A binder for the flagellar protein FliT, from Bacillales, faces a chemically mixed site. Hydrophobic side chains lie along FliT's helices among aspartates, glutamates and arginines, so covering the nonpolar surface also means approaching charges that would otherwise be solvated by water.

FliT sequence: MDELISALDKVTVEMVSRIHEASYEDLEKFVDERGLIVDQIIPYIDNGLDKRQQAEINRIFTHDEVLRERMQQLRDEALLKIKQINQAKLQKKSYEYYTVTDSYFIDKKN

Starting minibinder, 71 residues: LRYYAFQFFFQYFFPPMSLVLEALANGESPETVRAAHDRYERGRRIYRALLRREGATEEELEEVAEEVAEE

The predicted pose of the binder on its target:
């Protein structure tokens, strides 16, 4: 049991440490790996977890919000990339209009 | 293509696993933990079935997800 909880912690912490650079495929493998570990934990739950084991799993579980946010960010980024290419052309054209502003220099000549 | 399967990832794959961890962390009964794990296993099967449909349309993926989710 403790070996399985330790493996679960290791997999989770490793993904969290590199979460900002993780790809979609990395996240799929991560959930698969956690699933295989949890599958092995389930046969032992009739014996119950002690308070230390529960606290360790709770600490691991608190990371899941950061993981979820990254996964959602990747989904949103994939949808936006095509749109960004088209909008980058429009924004470049608009940016050329924004680079000059004369409002600061207007009334200093008199 | 991959981003279609990814929306089901947020429905069927990651959230059910997170709920299993929550049940374990809270010291819930073995029955409650096994129920959460059964939902995770069902979601895992749905997601893997969606991945096997390489090239499937979004509509086809939704049909598979609904069929697997039914009793």
């Amino acid at each position: 049991m403790d070996e399985l909880i330790s493996a679960l912690d290791k997999v989770t912490v490793e993904m969290v440490s590199r979460i900002h650079e993780a790809s979609y495929e990395d996240l799929e493998k991560f959930v698969d790996e956690r699933g295989l570990i949890v599958d092995q934990i389930i046969p032992y739950i009739d014996n119950g977890l002690d308070k230390r084991q529960q606290a360790e799993i709770n600490r691991i579980f608190t990371h899941d919000e950061v993981l979820r946010e990254r996964m959602q960010q990747l989904r949103d980024e994939a949808l936006l990339k095509i749109k960004q290419i088209n909008q980058a052309k429009l924004q470049k054209k608009s940016y050329e209009y924004y680079t000059v502003t004369d409002s600061y220099f207007i009334d200093k000549k008199n | 293509l991959r981003y279609y399967a990814f929306q089901f990832f947020f429905q069927y794959f990651f959230p059910p696993m997170s709920l299993v961890l929550e049940a374990l962390a809270n010291g819930e009964s073995p029955e409650t933990v096994r129920a959460a794990h059964d939902r995770y296993e069902r979601g895992r099967r749905i997601y893997r079935a969606l991945l096997r449909r390489e090239g499937a349309t979004e509509e086809e993926l939704e049909e598979v997800a609904e069929e697997v989710a039914e009793e």

The binder's first helix lays a row of aromatic and aliphatic side chains along FliT, while its second supplies many of the polar contacts. Every structure and every effect on binding described here is computed, with none measured experimentally. Each variant is built on and compared with the baseline, meaning the best design so far.

## Variant 1: F13Y, M17Q

With F13Y and M17Q in the first helix, the design scores above the starting sequence. Tyr13 keeps the phenylalanine's contact with FliT's Val31 and adds a hydrogen bond to the neighboring Asp32. Where Met17 rests against FliT's Arg34 and Val38, Gln17 hydrogen-bonds to that arginine and to the backbone of Val31. Satisfying these polar groups plausibly helps, though neither substitution is tested alone. Both enter the baseline.

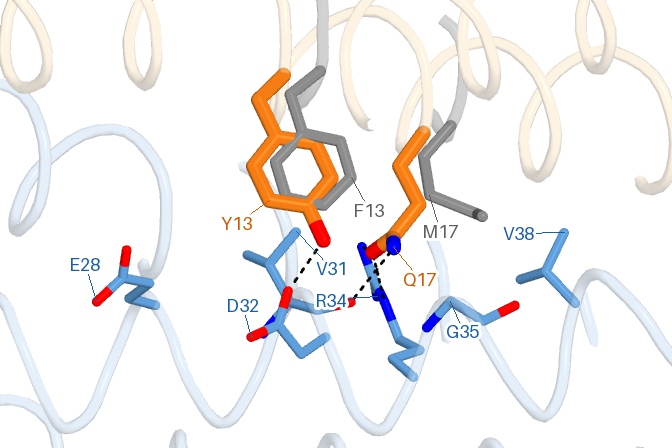
F13Y and M17Q near FliT's Val31, Asp32 and Arg34, with old side chains gray, new ones orange and target residues blue. Only one of the repeated predictions is pictured each time, with dashes for its possible hydrogen bonds; the text counts only contacts that most of the models share.

## Variant 2: R34L, Y40F

The second-helix pair R34L and Y40F scores about level with the baseline and is not kept. The binder's Leu34 still touches FliT's Ile45 but gives up the arginine's salt bridge to Asp46. Phe40 covers the target's Gly35 just as tyrosine does. Neither the salt bridge nor the hydroxyl appears essential.

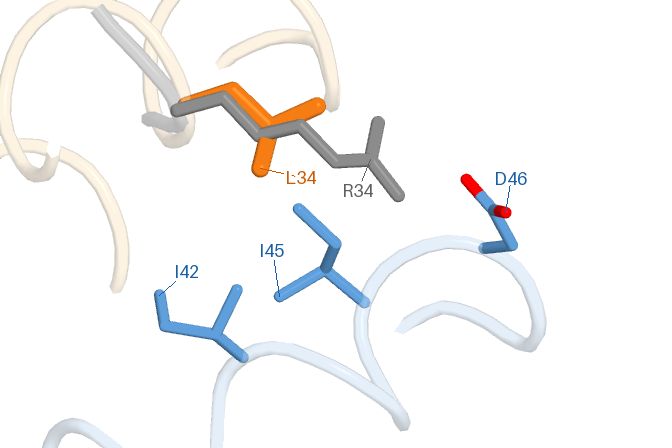
R34L beside FliT's Ile42, Ile45 and Asp46.

## Variant 3: L21E, Y40R

Combining L21E in the first helix with Y40R in the second is computed to be strongly unfavorable. Leu21 lies against FliT's Leu8 and Phe61. Glutamate there pairs with the target's Arg34 but also approaches its negatively charged Asp64. Arg40 trades the contact with FliT's Gly35 for a salt bridge to Asp39, and the binder shifts, costing its Phe9 and Phe14 some packing. New salt bridges need not improve a design: here, placing a charge in a partly hydrophobic site may cost more than they return.

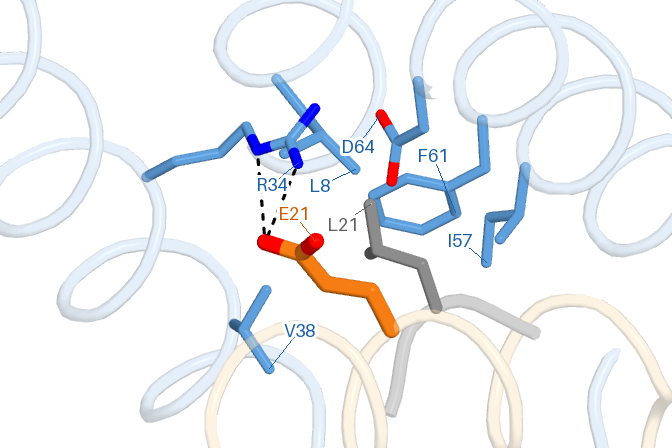
L21E among FliT's Leu8, Arg34, Phe61 and Asp64.

## Variant 4: F10A, E22Q, L24H

This variant carries F10A, E22Q and L24H in the first helix and scores far below the baseline. Ala10 still reaches FliT's Met71 but loses the ring's contact with Arg75, while Gln22 stays on the target's Phe61. His24 leaves the cluster that leucine occupies, FliT's Ile41, Leu49 and Ile57, for Ile45, and the binder settles differently. Lost hydrophobic packing at position 10, 24 or both is a likely cause.

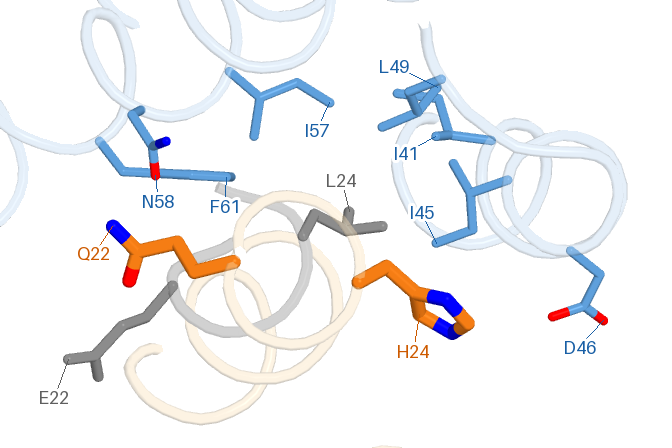
L24H and E22Q with FliT's Ile41, Ile45, Ile57 and Phe61.

## Variant 5: F14D, P30F, R44H

Together, F14D, P30F and R44H are computed to be highly unfavorable. In the first helix, Phe14 nestles among FliT's Val31, Asp64, Leu67, Arg68 and Met71; aspartate keeps only Arg68, with which it forms a salt bridge. In the second helix, Phe30 retains proline's contact with the target's Ile45, and His44 exchanges a salt bridge to FliT's Asp39 for a hydrogen bond to Asp32. The binder also moves. Removing the well-enclosed ring is the leading suspect, although it is not isolated.

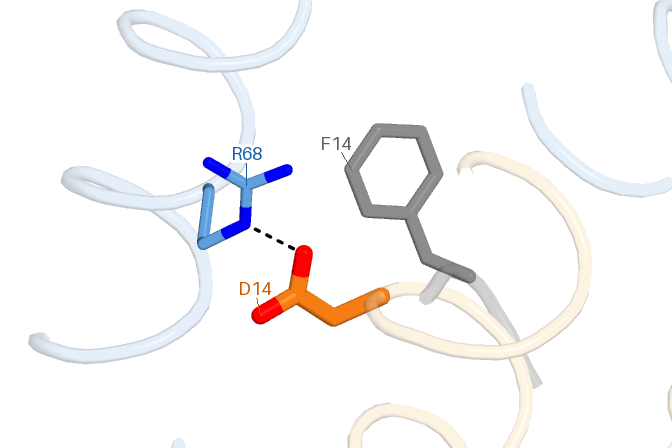
F14D beside FliT's Arg68, with the old binder superimposed on the new pose.

## Variant 6: S18T, E70Q

S18T and E70Q are computed to be neutral, so the baseline stands. In the first helix, Thr18 preserves serine's hydrogen bond to FliT's Asp64 and adds some packing there, to no evident benefit. Position 70, in the third helix, has no lasting target contact with either side chain.

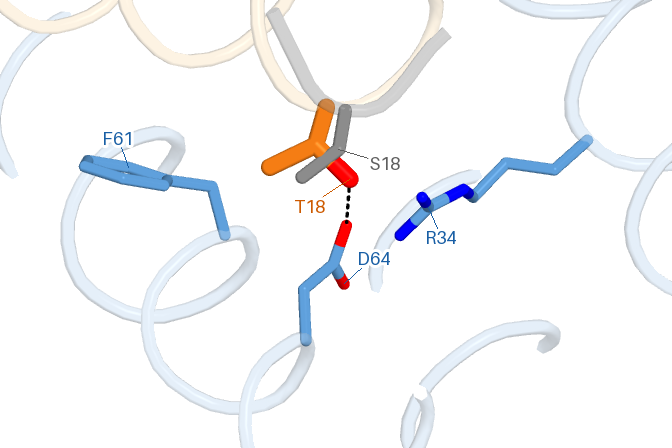
S18T near FliT's Arg34, Phe61 and Asp64.

## Variant 7: R48D

Reversing a second-helix charge with R48D leaves the score essentially unchanged, and the substitution is not retained. Arg48 forms a salt bridge with FliT's Asp32, whereas Asp48 finds no stable partner. That ion pair seems to contribute little, perhaps because water solvates the separated charges about as well.

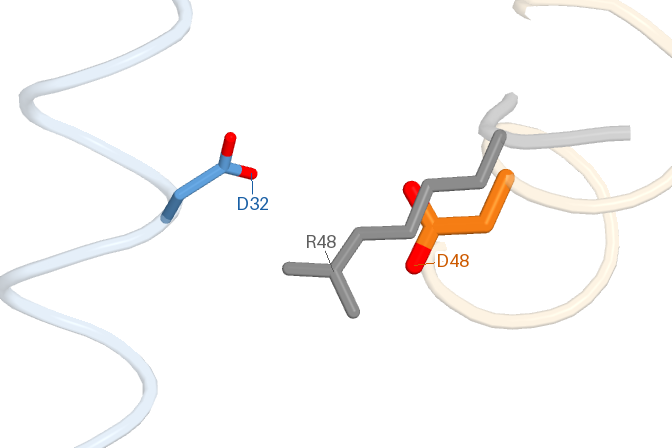
R48D and FliT's Asp32.

## Variant 8: F6M, Y13M, F14N

Replacing three first-helix aromatics through F6M, Y13M and F14N gives a variant that scores below the baseline. Met6 stays on FliT's Tyr24 and also reaches Ala78. Met13 keeps the target's Val31 but loses the hydrogen bond to Asp32. Asn14 retains FliT's Val31 and Met71 while releasing Asp64, Leu67 and Arg68. The causes are entangled, but both variants that put a small polar residue at position 14 fare poorly, suggesting that the ring matters.

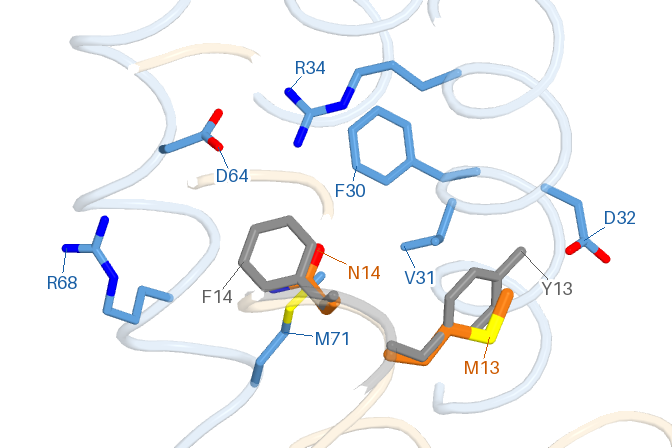
F14N and Y13M among FliT's Val31, Asp32, Arg68 and Met71.

## Variant 9: E70Y

E70Y, near the end of the third helix, scores on a par with the baseline and is set aside. Neither glutamate nor tyrosine makes steady contact with FliT, so the ring presumably has nothing to bury itself against.

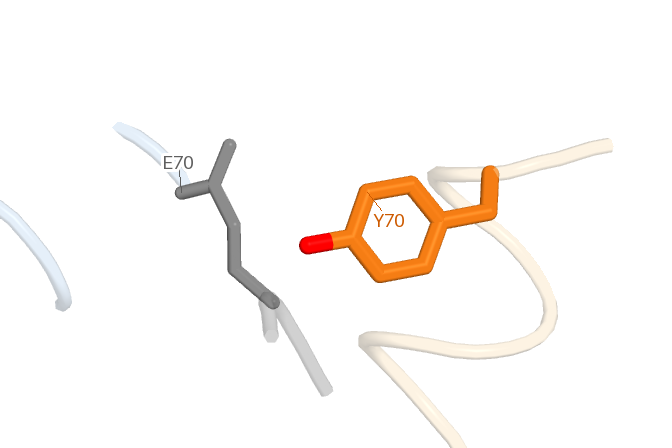
E70Y, with the old binder superimposed on the new pose and no FliT residue close enough to draw.

## Variant 10: Q11M, Q17L, L51Q

The combination of Q11M, Q17L and L51Q makes no appreciable difference to the score and is not adopted. Met11 loses glutamine's glancing contact with FliT's Arg75, while Gln51, in the second helix, gains a hydrogen bond to the target's Glu28. Leu17 replaces glutamine's hydrogen bonds with packing against FliT's Arg34, Gly35 and Val38. Gains and losses may cancel, so position 17 does not seem strictly to require a polar residue.

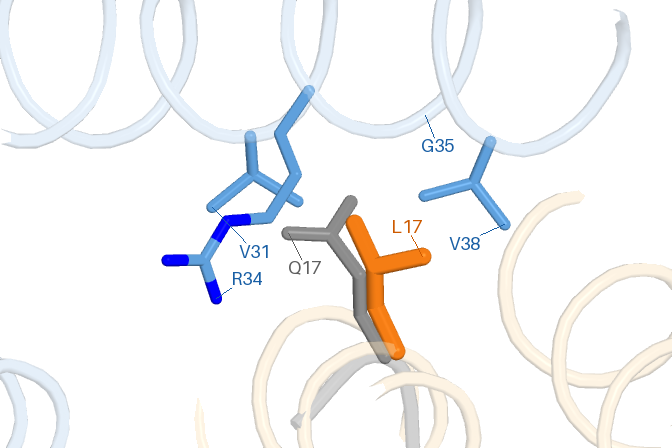
Q17L beside FliT's Val31, Arg34, Gly35 and Val38.

## Variant 11: E22A, A25S

Late in the first helix, E22A and A25S are computed to have little effect, leaving the baseline in place. Ala22 still meets FliT's Phe61, and Ser25 lies against the target's Ile57 and Asn58 as alanine does. The carboxylate at position 22 therefore looks dispensable.

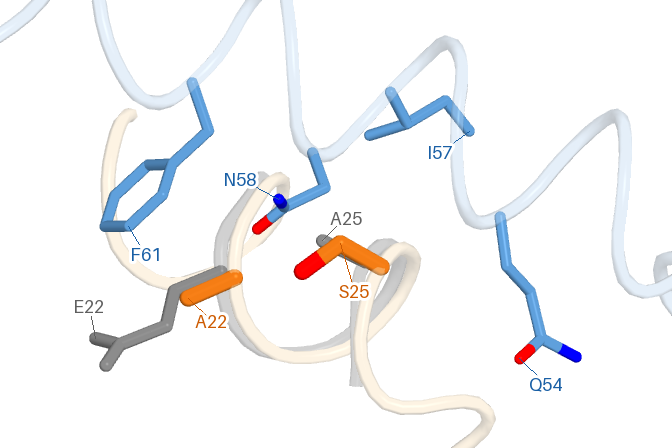
A25S and E22A near FliT's Ile57, Asn58 and Phe61.

## Variant 12: F6Q

On its own, F6Q scores about the same as the baseline, which stays as it is. Glutamine takes over the ring's contact with FliT's Tyr24, and the binder's Phe10, one helical turn along, now touches that tyrosine too. An aromatic residue at an interface is not necessarily an anchor.

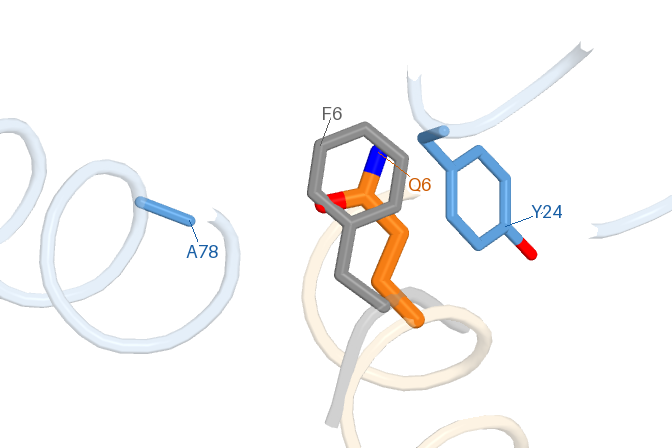
F6Q with FliT's Tyr24 and Ala78.

## Variant 13: Q7L

Q7L, in the first helix, is computed to be favorable and joins the baseline. Gln7 only grazes FliT's Leu79, whereas leucine packs against both Leu79 and Ile82. The binder's Tyr4 also gains contact with that isoleucine. This single substitution can take the credit, probably because an aliphatic side chain covers the hydrophobic patch better than an amide does.

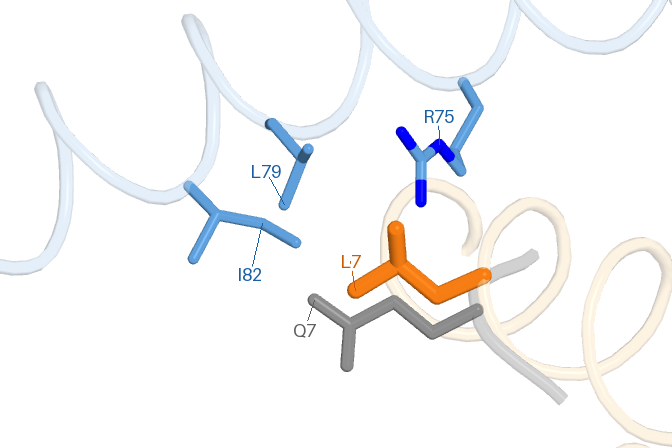
Q7L beside FliT's Arg75, Leu79 and Ile82.

## Variant 14: L21I, L51A

The variant with L21I and L51A scores above the baseline, and both substitutions carry forward. In the first helix, Ile21 keeps FliT's Phe61 and exchanges Leu8 for the target's Arg34 and Val38. In the second, Leu51 only brushes FliT's Tyr24 and Glu28, and alanine retains a faint contact with the former. Isoleucine branches nearer the backbone and may fit this site better, though L51A could also contribute.

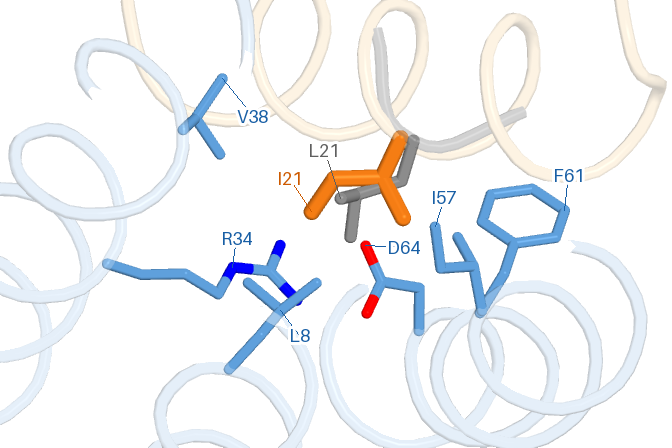
L21I among FliT's Leu8, Arg34, Val38 and Phe61.

## Variant 15: G43H

Introducing G43H into the second helix is computed to be unfavorable. Neither glycine nor histidine contacts FliT consistently, so direct contacts do not explain the result. Elsewhere, the binder's Ala5 loses the target's Tyr24, and its Tyr40 loses the target's Gly35, hinting that the added bulk disturbs packing indirectly.

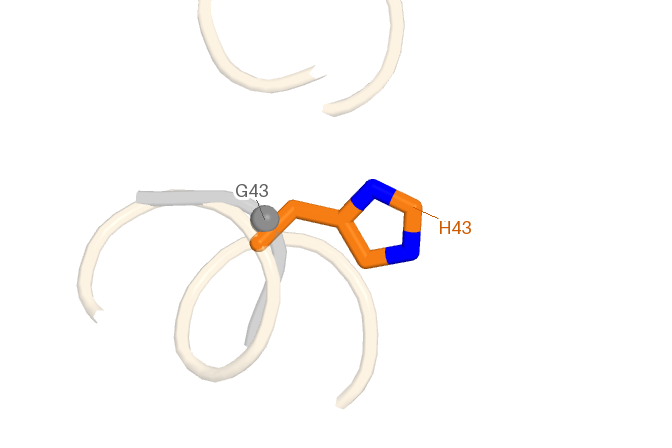
G43H, with no FliT residue close enough to draw.

## Variant 16: L1P, F6Q, D38R

With L1P, F6Q and D38R, the design scores above the baseline and replaces it. Position 1, in the opening loop, and position 38, in the second helix, lack steady target contacts before and after. Gln6 keeps FliT's Tyr24 but loses Leu74, which the binder's Phe10 picks up, and the backbone of its Ala25 gains a hydrogen bond to FliT's Gln54. F6Q alone is neutral on an earlier baseline, and the contacts leave the source of this gain unclear.

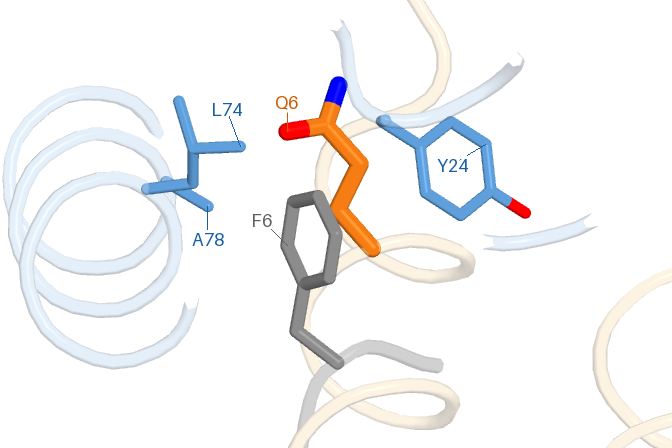
F6Q near FliT's Tyr24, Leu74 and Ala78.

## Variant 17: H37Y

H37Y, in the second helix, scores roughly even with the baseline and is not kept. Tyrosine reproduces histidine's hydrogen bond to FliT's Asp39 and its packing against Asp39 and Ile42. It also reaches the target's Val38, but the binder's Val20 loses that contact, so the changes may offset each other.

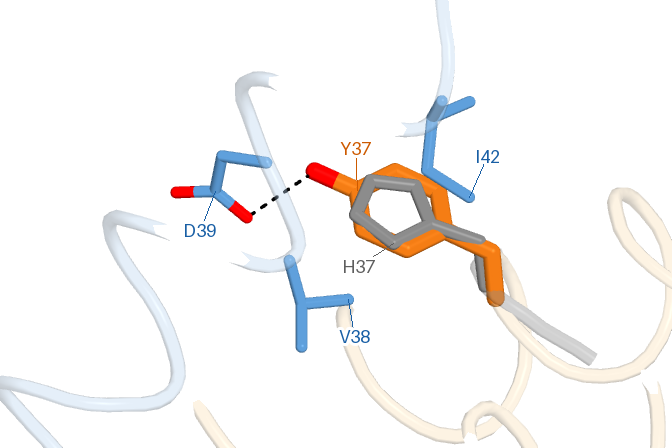
H37Y beside FliT's Val38, Asp39 and Ile42.

## The resulting design

The best design overall is variant 16, which scores far above the start and has a confidently predicted interface. It carries L1P, F6Q, Q7L, F13Y, M17Q, L21I, D38R and L51A.

Final sequence: PRYYAQLFFFQYYFPPQSLVIEALANGESPETVRAAHRRYERGRRIYRALARREGATEEELEEVAEEVAEE

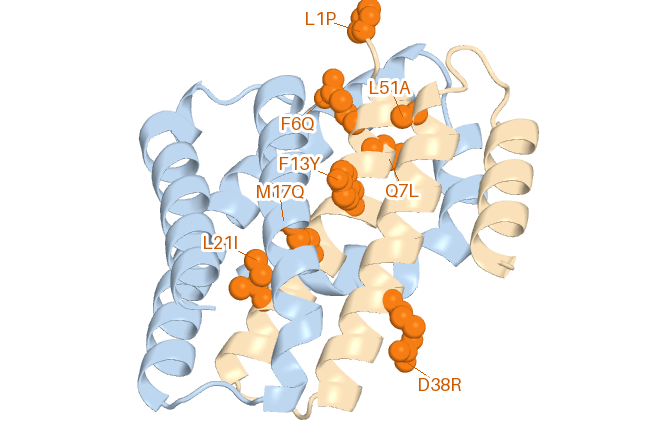
The final complex, with FliT pale blue, the binder pale orange and side chains that differ from the start as orange spheres.

The predictions favor a first helix with a well-fitted hydrophobic face. The clearest evidence is for leucine at position 7, against FliT's Leu79 and Ile82. Combined substitutions also support Phe10 and Phe14 around the target's Met71, isoleucine at 21 against its Val38 and Phe61, and leucine at 24 against its Ile41 and Ile57. The binder's Tyr3 and Phe9 pack extensively too, but are never varied.

Alongside that face, the models favor neutral hydrogen-bonding groups: Tyr13 for FliT's Asp32 and Gln17 for its Arg34, although leucine at 17 is tolerated in one combination. Binder positions 6, 22 and 70 accept changes, and the salt bridges from its positions 34 and 48 appear optional. The predictions argue against histidine at 43 and, less directly, against arginine at 40, removing the rings at 10 and 14, or placing polar side chains at 21 and 24. A new salt bridge seems a poor exchange for well-fitted hydrophobic packing on this target.